# Design review: an antibody Fv against a Mobiluncus curtisii helix-turn-helix protein

The binder covered a mostly helical surface of a DNA-binding helix-turn-helix protein from Mobiluncus curtisii. This surface held a hydrophobic strip, a loop bearing an aspartate, and a group of basic side chains.

Target: MDMEIVETPVDTPEKFGQLIRMRRVIFDYTQENLAEKAGVSRMAIKRLEAGNPNVRLDTALKAAQAVGVPLPTILEGNPK

Starting Fv: VH: EVKLQESGPSLVKPSQTLSLTCSVTGDPEEIDEVSWIRQFPGNRLEYMGFVNEGGSTGYNPSLKSRISITRDTSKNQYYLDLNSVTTEDTAVYYCANLDDSYWGQGTTVTVSS VL: DIELTQSPATLSVTPGNSVSISCRASQSLNDGFLPPKLFWYQQKSHESPRLLIKYTSYLHSGIPSRFSGSGSGTDFTLSINSVETEDLAVYFCQQQKGLPTTFGGGTKLEIK

Co-folded model of the target and the binder:
């Protein structure tokens, strides 16, 4: 089996933007479609996909959810 | 829905400037960039360049001294100018948004005296 | 420029049989992170190109599942399982890793 998928940290705005763009294209969404699904402006999606480091975290999280990129979770507990 | 359509002359004489227009209708705000691609007799496709909604351009180096791609946002139109044409510029010219896979129907331009 | 070489230039096939079209890049299209930016288009006579495959192997919406793509590095393949008469067309690969983006020379699929 030829495995091209390697676990690479998505740890820069550029890598994150490329991931979002690739997922959007794979899902056949236009930038406007993704913006509508994410509840943000099309320009916000454009900046995100270009790797702009000043994109709001809110925008990044919403876009990730709209294209099924896993988001970190926090285990809920009752510390005493 | 986005629709792209090319328009312009079908015959241009050598040494003249080829000028084409791409009109975007339907939902023009769905695209942020228009590219021009041409297809020569024999099927070969050549990417020519783009202009984005901010006015930035990128051109194929093979055309860099002869090509200009511009836009008019008030008309949702994008323009291709190719200077100093020869018979080797005879092709079908497309405007397209490659990211979202919208293509015009193409327009045939013949360069002949 | 990243050159894309397609082979064969022409294929002739009986409906129901399967075919493969090769696209070889002059440089690796791997980026070490995402699937290679290698796309496949179908162009029927008197029509503009129609997108088939995105990022090497992802089927575009509305394209029949008999189309598939694979490959990595410099070697990529479009496969058509059980060719139908409507598949008569010229097929192109396109790379979007390097600037300018480039297309393969095309492969003409003829139906017997």
């Amino acid at each position: 089996m030829d495995m091209e998928i390697v676990e690479t940290p998505v740890d820069t705005p550029e890598k994150f933007g490329q991931l979002i763009r690739m997922r959007r294209v794979i899902f056949d969404y236009t930038q406007e479609n993704l913006a509508e699904k994410a509840g943000v402006s099309r320009m916000a999606i454009k900046r995100l996909e270009a790797g702009n480091p000043n994109v709001r975290l809110d925008t990044a999280l919403k876009a990730a959810q709209a294209v099924g990129v896993p988001l970190p979770t926090i285990l809920e507990g009752n510390p005493k | 829905e986005v629709k792209l359509q090319e328009s312009g002359p079908s015959l241009v004489k050598p040494s003249q400037t080829l000028s084409l227009t791409c009109s975007v209708t339907g939902d023009p705000e769905e695209i942020d960039e228009v590219s021009w691609i041409r297809q020569f007799p024999g099927n070969r496709l050549e990417y020519m360049g783009f202009v984005n909604e901010g006015g930035s351009t990128g051109y194929n180096p093979s055309l860099k001294s002869r090509i200009s791609i511009t836009r008019d946002t008030s008309k949702n139109q994008y323009y291709l100018d190719l200077n100093s044409v020869t018979t080797e510029d005879t092709a079908v010219y497309y405007c397209a948004n490659l990211d979202d896979s919208y293509w015009g129907q193409g327009t045939t331009v013949t360069v002949s005296s | 420029d990243i050159e894309l070489t397609q082979s064969p230039a022409t294929l002739s096939v009986t409906p129901g049989n399967s075919v493969s079209i090769s696209c070889r890049a002059s440089q690796s299209l791997n980026d070490g992170f995402l699937p290679p930016k290698l796309f496949w288009y179908q162009q029927k006579s008197h029509e503009s190109p129609r997108l088939l495959i995105k990022y090497t192997s992802y089927l575009h919406s509305g394209i029949p599942s008999r189309f598939s793509g694979s490959g990595s590095g410099t070697d990529f393949t479009l496969s058509i399982n059980s060719v139908e008469t409507e598949d008569l067309a010229v097929y192109f690969c396109q790379q979007q890793k390097g600037l300018p983006t480039t297309f393969g020379g095309g492969t003409k699929l003829e139906i017997k």

Binder residues are marked HC (heavy chain) or LC (light chain), and unmarked residues belong to the target. Numbering is sequential along each chain and follows no antibody scheme.

At the start, the LC lay along Leu19, Met22, Val25 and Ile26 and reached Asp28, while acidic HC residues paired with Arg21, Arg24, Arg42 and Lys46. Each mutant was made from the best design so far, called the parent, and compared with it. All structures and outcomes were computed, and none was confirmed by experiment.

## The HC loops and the LC rim

The first mutant combined HC p.Ile31Thr, HC p.Tyr102Lys and LC p.Gly32Arg. HC Ile31 had grazed Arg42, HC Tyr102 had rested on Thr30, and LC Gly32 had just reached Thr8. The three edits made for a far worse predicted binder. No reliable pose emerged, so contacts could not explain the loss. Adding positive charge against a partly basic surface may have contributed, but no edit was isolated.

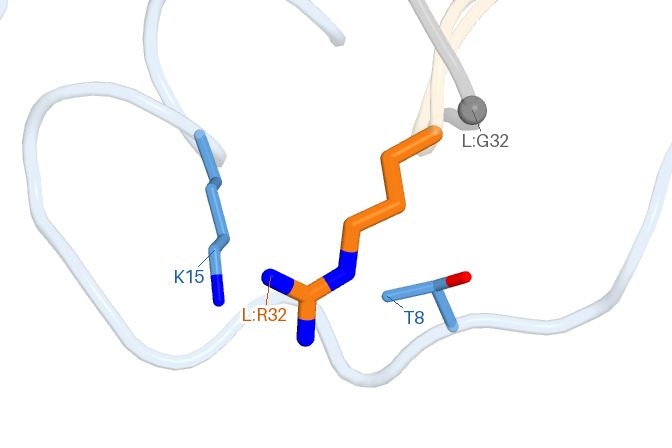
LC p.Gly32Arg is shown with the old residue in gray, the new side chain in orange, and target Thr8 and Lys15 in blue. These views use one predicted model apiece and draw its polar contacts as dashes; the discussion ignores those that don't recur across predictions.

HC p.Glu53His replaced a CDR-H2 glutamate that formed salt bridges with Arg42 and Lys46. Following this edit, the target was expected to be bound about as well as by the parent, which was retained. The histidine only brushed Met43. The lost bridges apparently contributed little, perhaps because water competes well for exposed charges.

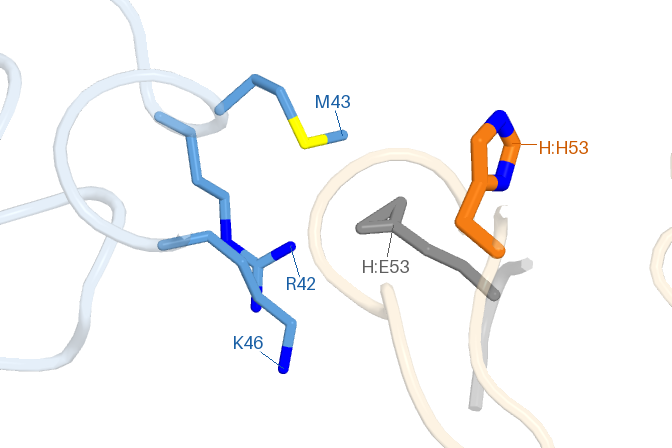
HC p.Glu53His is shown with target Arg42, Met43 and Lys46.

LC p.Ser61Lys changed a CDR-L2 serine that lay against Asp28 and hydrogen-bonded to it through the backbone. This mutant was predicted to bind more tightly and became the parent. The lysine kept both contacts, while HC Asp99 gained a salt bridge with Arg24 and LC Pro35 settled against Met22. The lysine formed no salt bridge itself, but longer-range attraction to Asp28 may have helped.

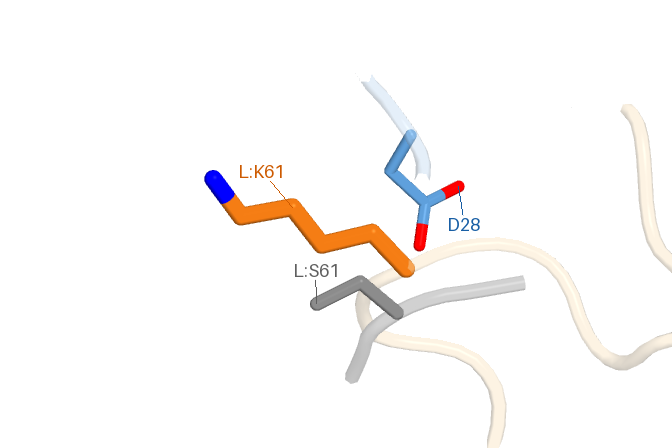
LC p.Ser61Lys is shown with target Asp28.

LC p.Leu99Phe altered a CDR-L3 residue that had no consistent contact with the target. Introducing it left the computed affinity about unchanged, and it was not kept. The phenylalanine found no lasting partner either, and LC Pro35 lost its contact with Met22. The position probably lay too far from the target to matter much.

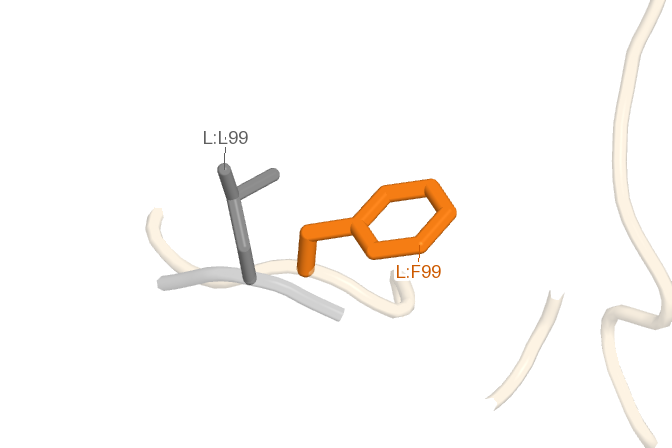
LC p.Leu99Phe is shown with no target residue near enough to draw.

## CDR-H3 and the LC around Ile26 and Asp28

The next mutant joined HC p.Asp32Glu, HC p.Asp100Gln and LC p.Tyr58Pro. HC Asp32 had hydrogen-bonded to Gln31 and leaned on Lys46, HC Asp100 had touched Thr30, and LC Tyr58 had covered Ile26. The combination hurt predicted binding badly. The glutamate scarcely reached Gln31, the glutamine kept Thr30 and bonded to the Tyr29 backbone, and the proline still met Ile26. LC Lys54 gained contact with Ile26, while HC Glu29 lost its backbone bond to Arg42. Proline may have strained CDR-L2, or the lost charge in CDR-H3 may have mattered.

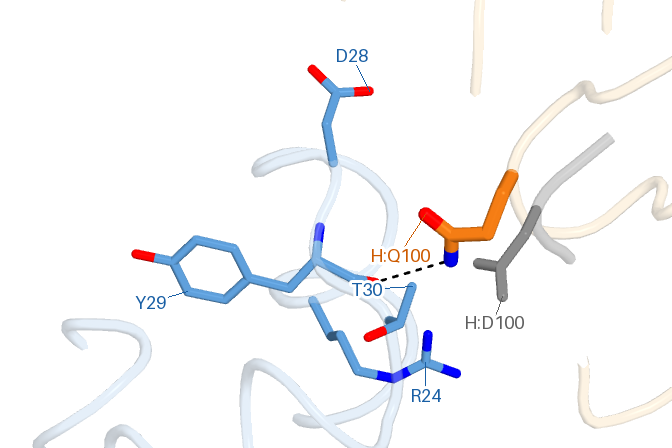
HC p.Asp100Gln is shown with target Arg24, Asp28, Tyr29 and Thr30.

LC p.Tyr58Arg changed only the tyrosine covering Ile26. Relative to the parent, the modelled interaction was weaker. Arginine still lay on Ile26, and the HC Ile31 backbone gained a hydrogen bond to Arg42, but HC Asp99 lost its bridge to Arg24 and LC Pro35 left Met22. A flexible, charged side chain was probably a poorer partner for isoleucine than a flat ring.

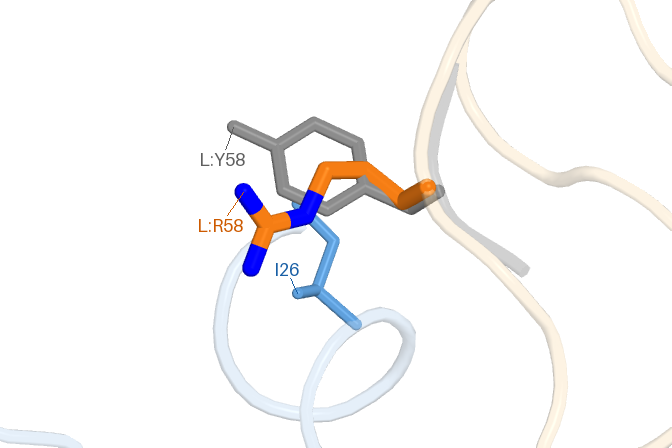
LC p.Tyr58Arg is shown with target Ile26.

LC p.Lys61Asn replaced the lysine that touched Asp28 and bonded to it through the backbone. The edit made for a worse predicted binder, so lysine stayed. Asparagine preserved both contacts, which therefore did not explain the difference. Since serine and asparagine are both neutral, the likely advantage of lysine was its charge.

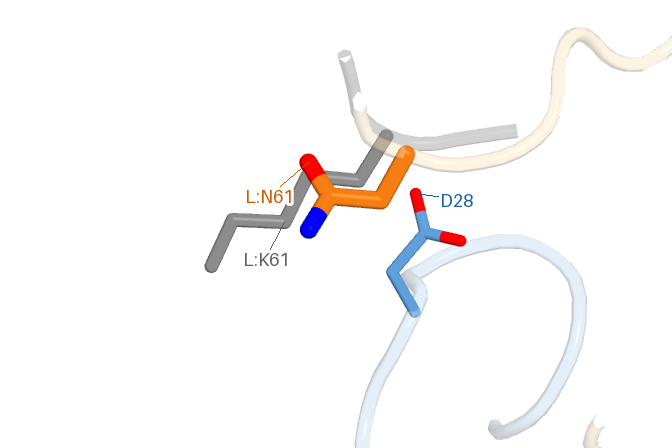
LC p.Lys61Asn is shown with target Asp28.

HC p.Asp99Trp, LC p.Gly32Leu and LC p.Lys54Tyr came together. HC Asp99 had paired with Arg21 and Arg24, and the LC Gly32 backbone had bonded to Thr8. LC Lys54, a framework residue, had touched Val25, bonded to its backbone and formed a salt bridge with Asp28. Following these edits, the target was expected to be bound far worse than by the parent. The complex could not be placed with confidence. Lost charge pairs and added bulk were both plausible causes, and they could not be separated.

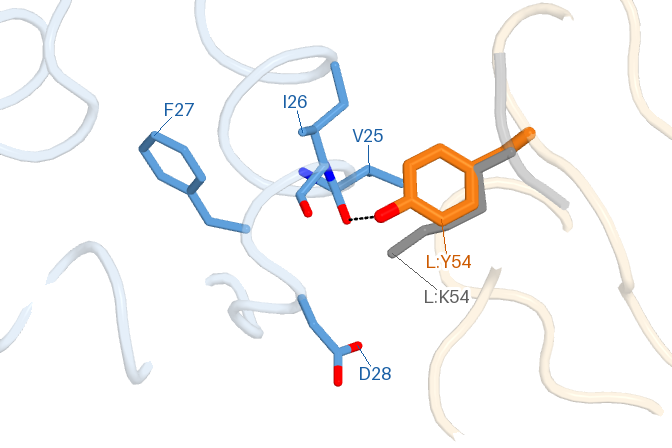
LC p.Lys54Tyr is shown with target Val25, Ile26, Phe27 and Asp28.

## The Met22 patch and the region around Gln31

LC p.Tyr55Gln replaced a CDR-L2 ring that sat across Met22, Val25 and Ile26. This mutant was predicted to bind far less tightly. It yielded no trustworthy pose, but the likely problem was that a polar amide could not cover this hydrophobic patch.

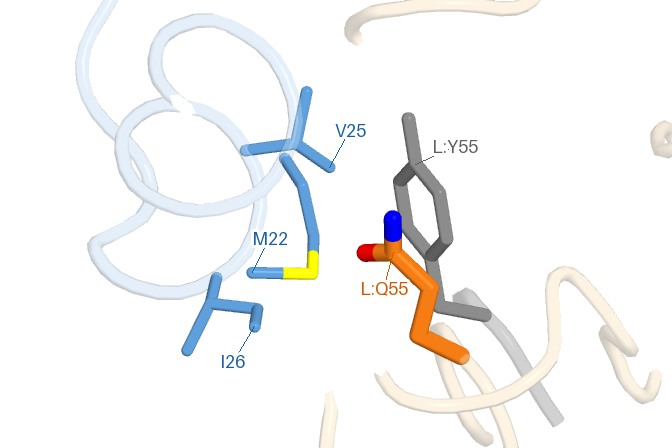
LC p.Tyr55Gln is shown with target Met22, Val25 and Ile26.

HC p.Asp32Tyr changed the CDR-H1 aspartate that bonded to Gln31 and touched Lys46. Introducing it left the computed affinity about where it was, and the parent stood. Tyrosine lay against Gln31 and Arg42, while HC Glu29 lost its backbone bond to Arg42. New packing may have offset the lost hydrogen bonds.

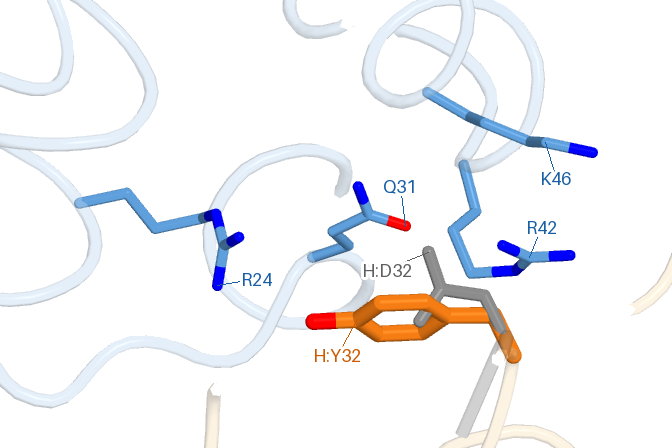
HC p.Asp32Tyr is shown with target Arg24, Gln31, Arg42 and Lys46.

LC p.Tyr55Leu returned to the ring over Met22, Val25 and Ile26. The change helped predicted binding and was carried forward. Leucine kept contact with Met22 and Ile26. Across the interface, HC Asp27 and HC Glu29 gained salt bridges with Arg42, and the HC Glu29 backbone bond moved from Arg42 to Lys46. HC Glu53 lost its bridge to Arg42, as did HC Asp99 to Arg24. Unlike glutamine, leucine presumably preserved the hydrophobic cover, although the gain may have come from the rearranged HC contacts.

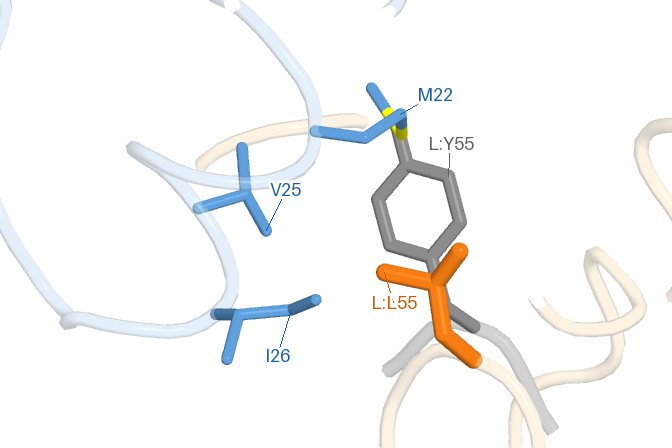
LC p.Tyr55Leu is shown with target Met22, Val25 and Ile26.

LC p.Tyr58His exchanged the tyrosine on Ile26 for a smaller ring. Relative to the new parent, the modelled interaction was neither clearly stronger nor weaker, and the edit was dropped. Histidine stayed on Ile26, suggesting that a flat ring sufficed without the tyrosine hydroxyl.

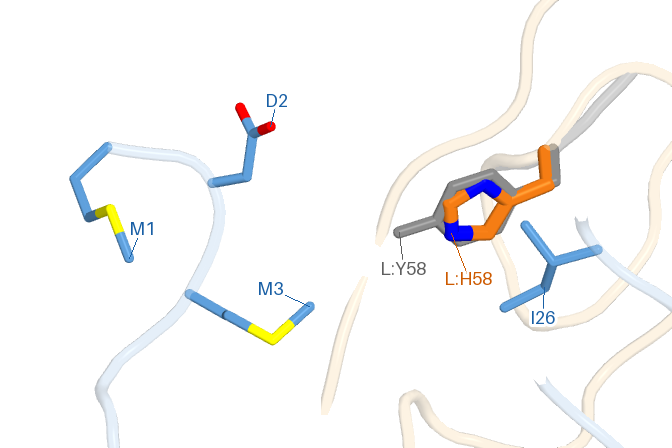
LC p.Tyr58His is shown with target Met1, Asp2, Met3 and Ile26.

Another mutant combined HC p.Asp99Phe, LC p.Leu34Ile and the reversion LC p.Leu55Tyr. HC Asp99 had lain against Arg21 in a salt bridge, LC Leu34 had touched Gln18, Leu19 and Met22, and LC Leu55 had touched Met22 and Ile26. Together the edits made for a better predicted binder, which became the parent. Phenylalanine rested on Arg21, isoleucine kept the same partners, and tyrosine regained Val25. Met22 gained contact with LC Pro35 and lost it with LC Lys37. An aromatic ring against arginine may have compensated for the salt bridge, but no single edit could be credited.

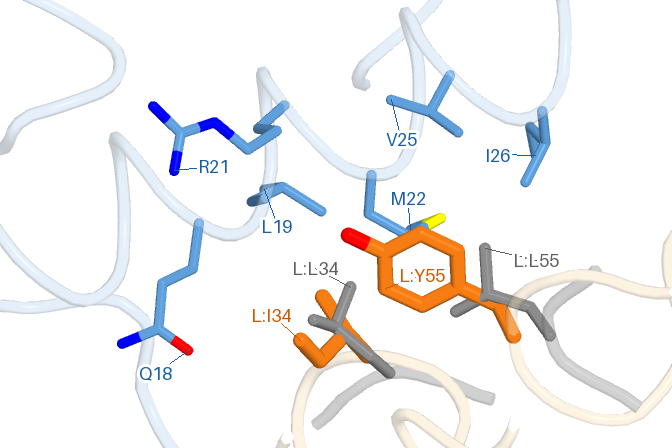
LC p.Leu34Ile and LC p.Leu55Tyr are shown with target Gln18, Leu19, Arg21, Met22, Val25 and Ile26.

## CDR-H1 and CDR-L1

HC p.Asp32Glu was then made alone. In this parent, the aspartate paired with Arg21, bonded to Gln31 and sat near the like charge of Glu49. Following the edit, the target was expected to be bound about as well as before, and aspartate was retained. Glutamate lost the Gln31 bond but kept the salt bridge and remained near Glu49. This suggested that the earlier loss with this edit owed more to HC p.Asp100Gln or LC p.Tyr58Pro, though the parents differed.

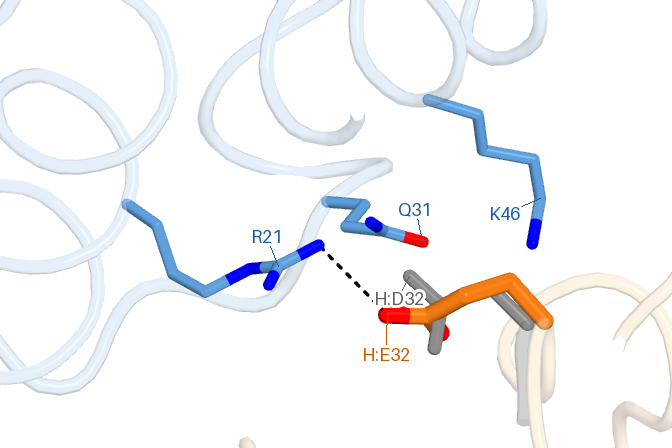
HC p.Asp32Glu is shown with target Arg21, Gln31 and Lys46.

LC p.Phe33Tyr added a hydroxyl to the ring lying on Thr8, Val10, Lys15 and Gln18. This mutant was predicted to bind about as tightly as the parent and was not adopted. Tyrosine touched the same residues, so the ring probably did the work.

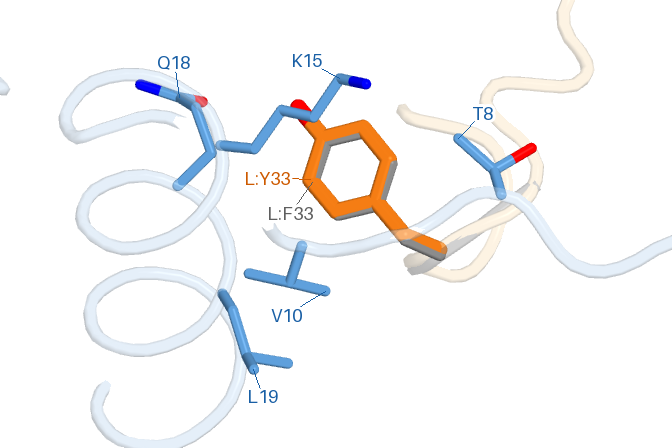
LC p.Phe33Tyr is shown with target Thr8, Val10, Lys15, Gln18 and Leu19.

HC p.Asp27Ser, LC p.Asp31Gly and LC p.Tyr58Lys were made together. HC Asp27 had formed a salt bridge with Arg42, LC Asp31 had skimmed Thr8, and LC Tyr58 had covered Ile26. Introducing them sharply decreased the predicted affinity, and no dependable pose remained to explain why. Removing two acids and adding a lysine may have weakened attraction to the basic surface, and losing the ring may have added to the cost.

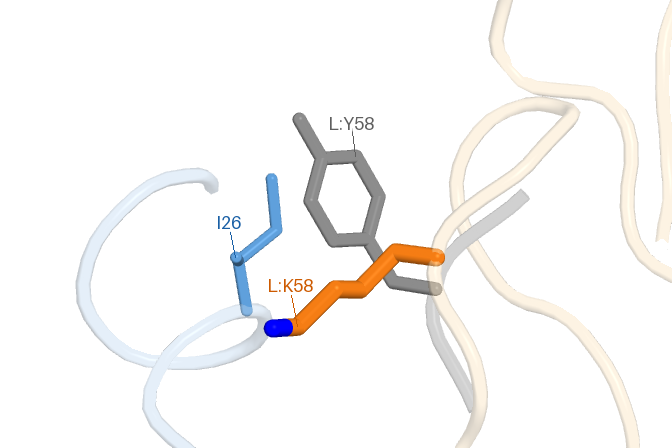
LC p.Tyr58Lys is shown with target Ile26.

## The whole interface

The best design carried HC p.Asp99Phe, LC p.Leu34Ile and LC p.Ser61Lys, with LC Tyr55 restored. It was predicted to bind far better than the starting Fv, and its interface was modelled with confidence.

Best design: VH: EVKLQESGPSLVKPSQTLSLTCSVTGDPEEIDEVSWIRQFPGNRLEYMGFVNEGGSTGYNPSLKSRISITRDTSKNQYYLDLNSVTTEDTAVYYCANLFDSYWGQGTTVTVSS VL: DIELTQSPATLSVTPGNSVSISCRASQSLNDGFIPPKLFWYQQKSHESPRLLIKYTSYLHKGIPSRFSGSGSGTDFTLSINSVETEDLAVYFCQQQKGLPTTFGGGTKLEIK

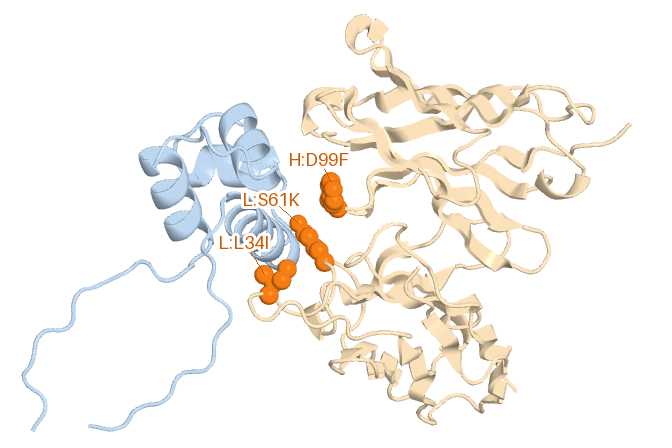
The whole complex is shown with the target in pale blue, the binder in pale orange, and the side chains that differ from the start as orange spheres.

The predictions favored hydrophobic LC cover from Val10 to Ile26: phenylalanine or tyrosine at LC 33, a branched aliphatic residue at LC 34, tyrosine or leucine at LC 55, and tyrosine or histidine at LC 58. Beside Asp28 they favored lysine at LC 61, with LC Lys54 and LC His60 supplying side-chain bonds.

Against the basic surface, the favored HC stayed acidic, with HC Asp27, HC Glu29 and HC Glu30 at Arg42 and HC Asp100 at Arg24. HC 32 and HC 53 tolerated substitution, and HC 99 accepted phenylalanine against Arg21 alongside other edits. The predictions argued against glutamine at LC 55, arginine at LC 58 and small neutral residues at LC 61. They also disfavored most combinations that made the binder more positive, although charge was never isolated as the cause.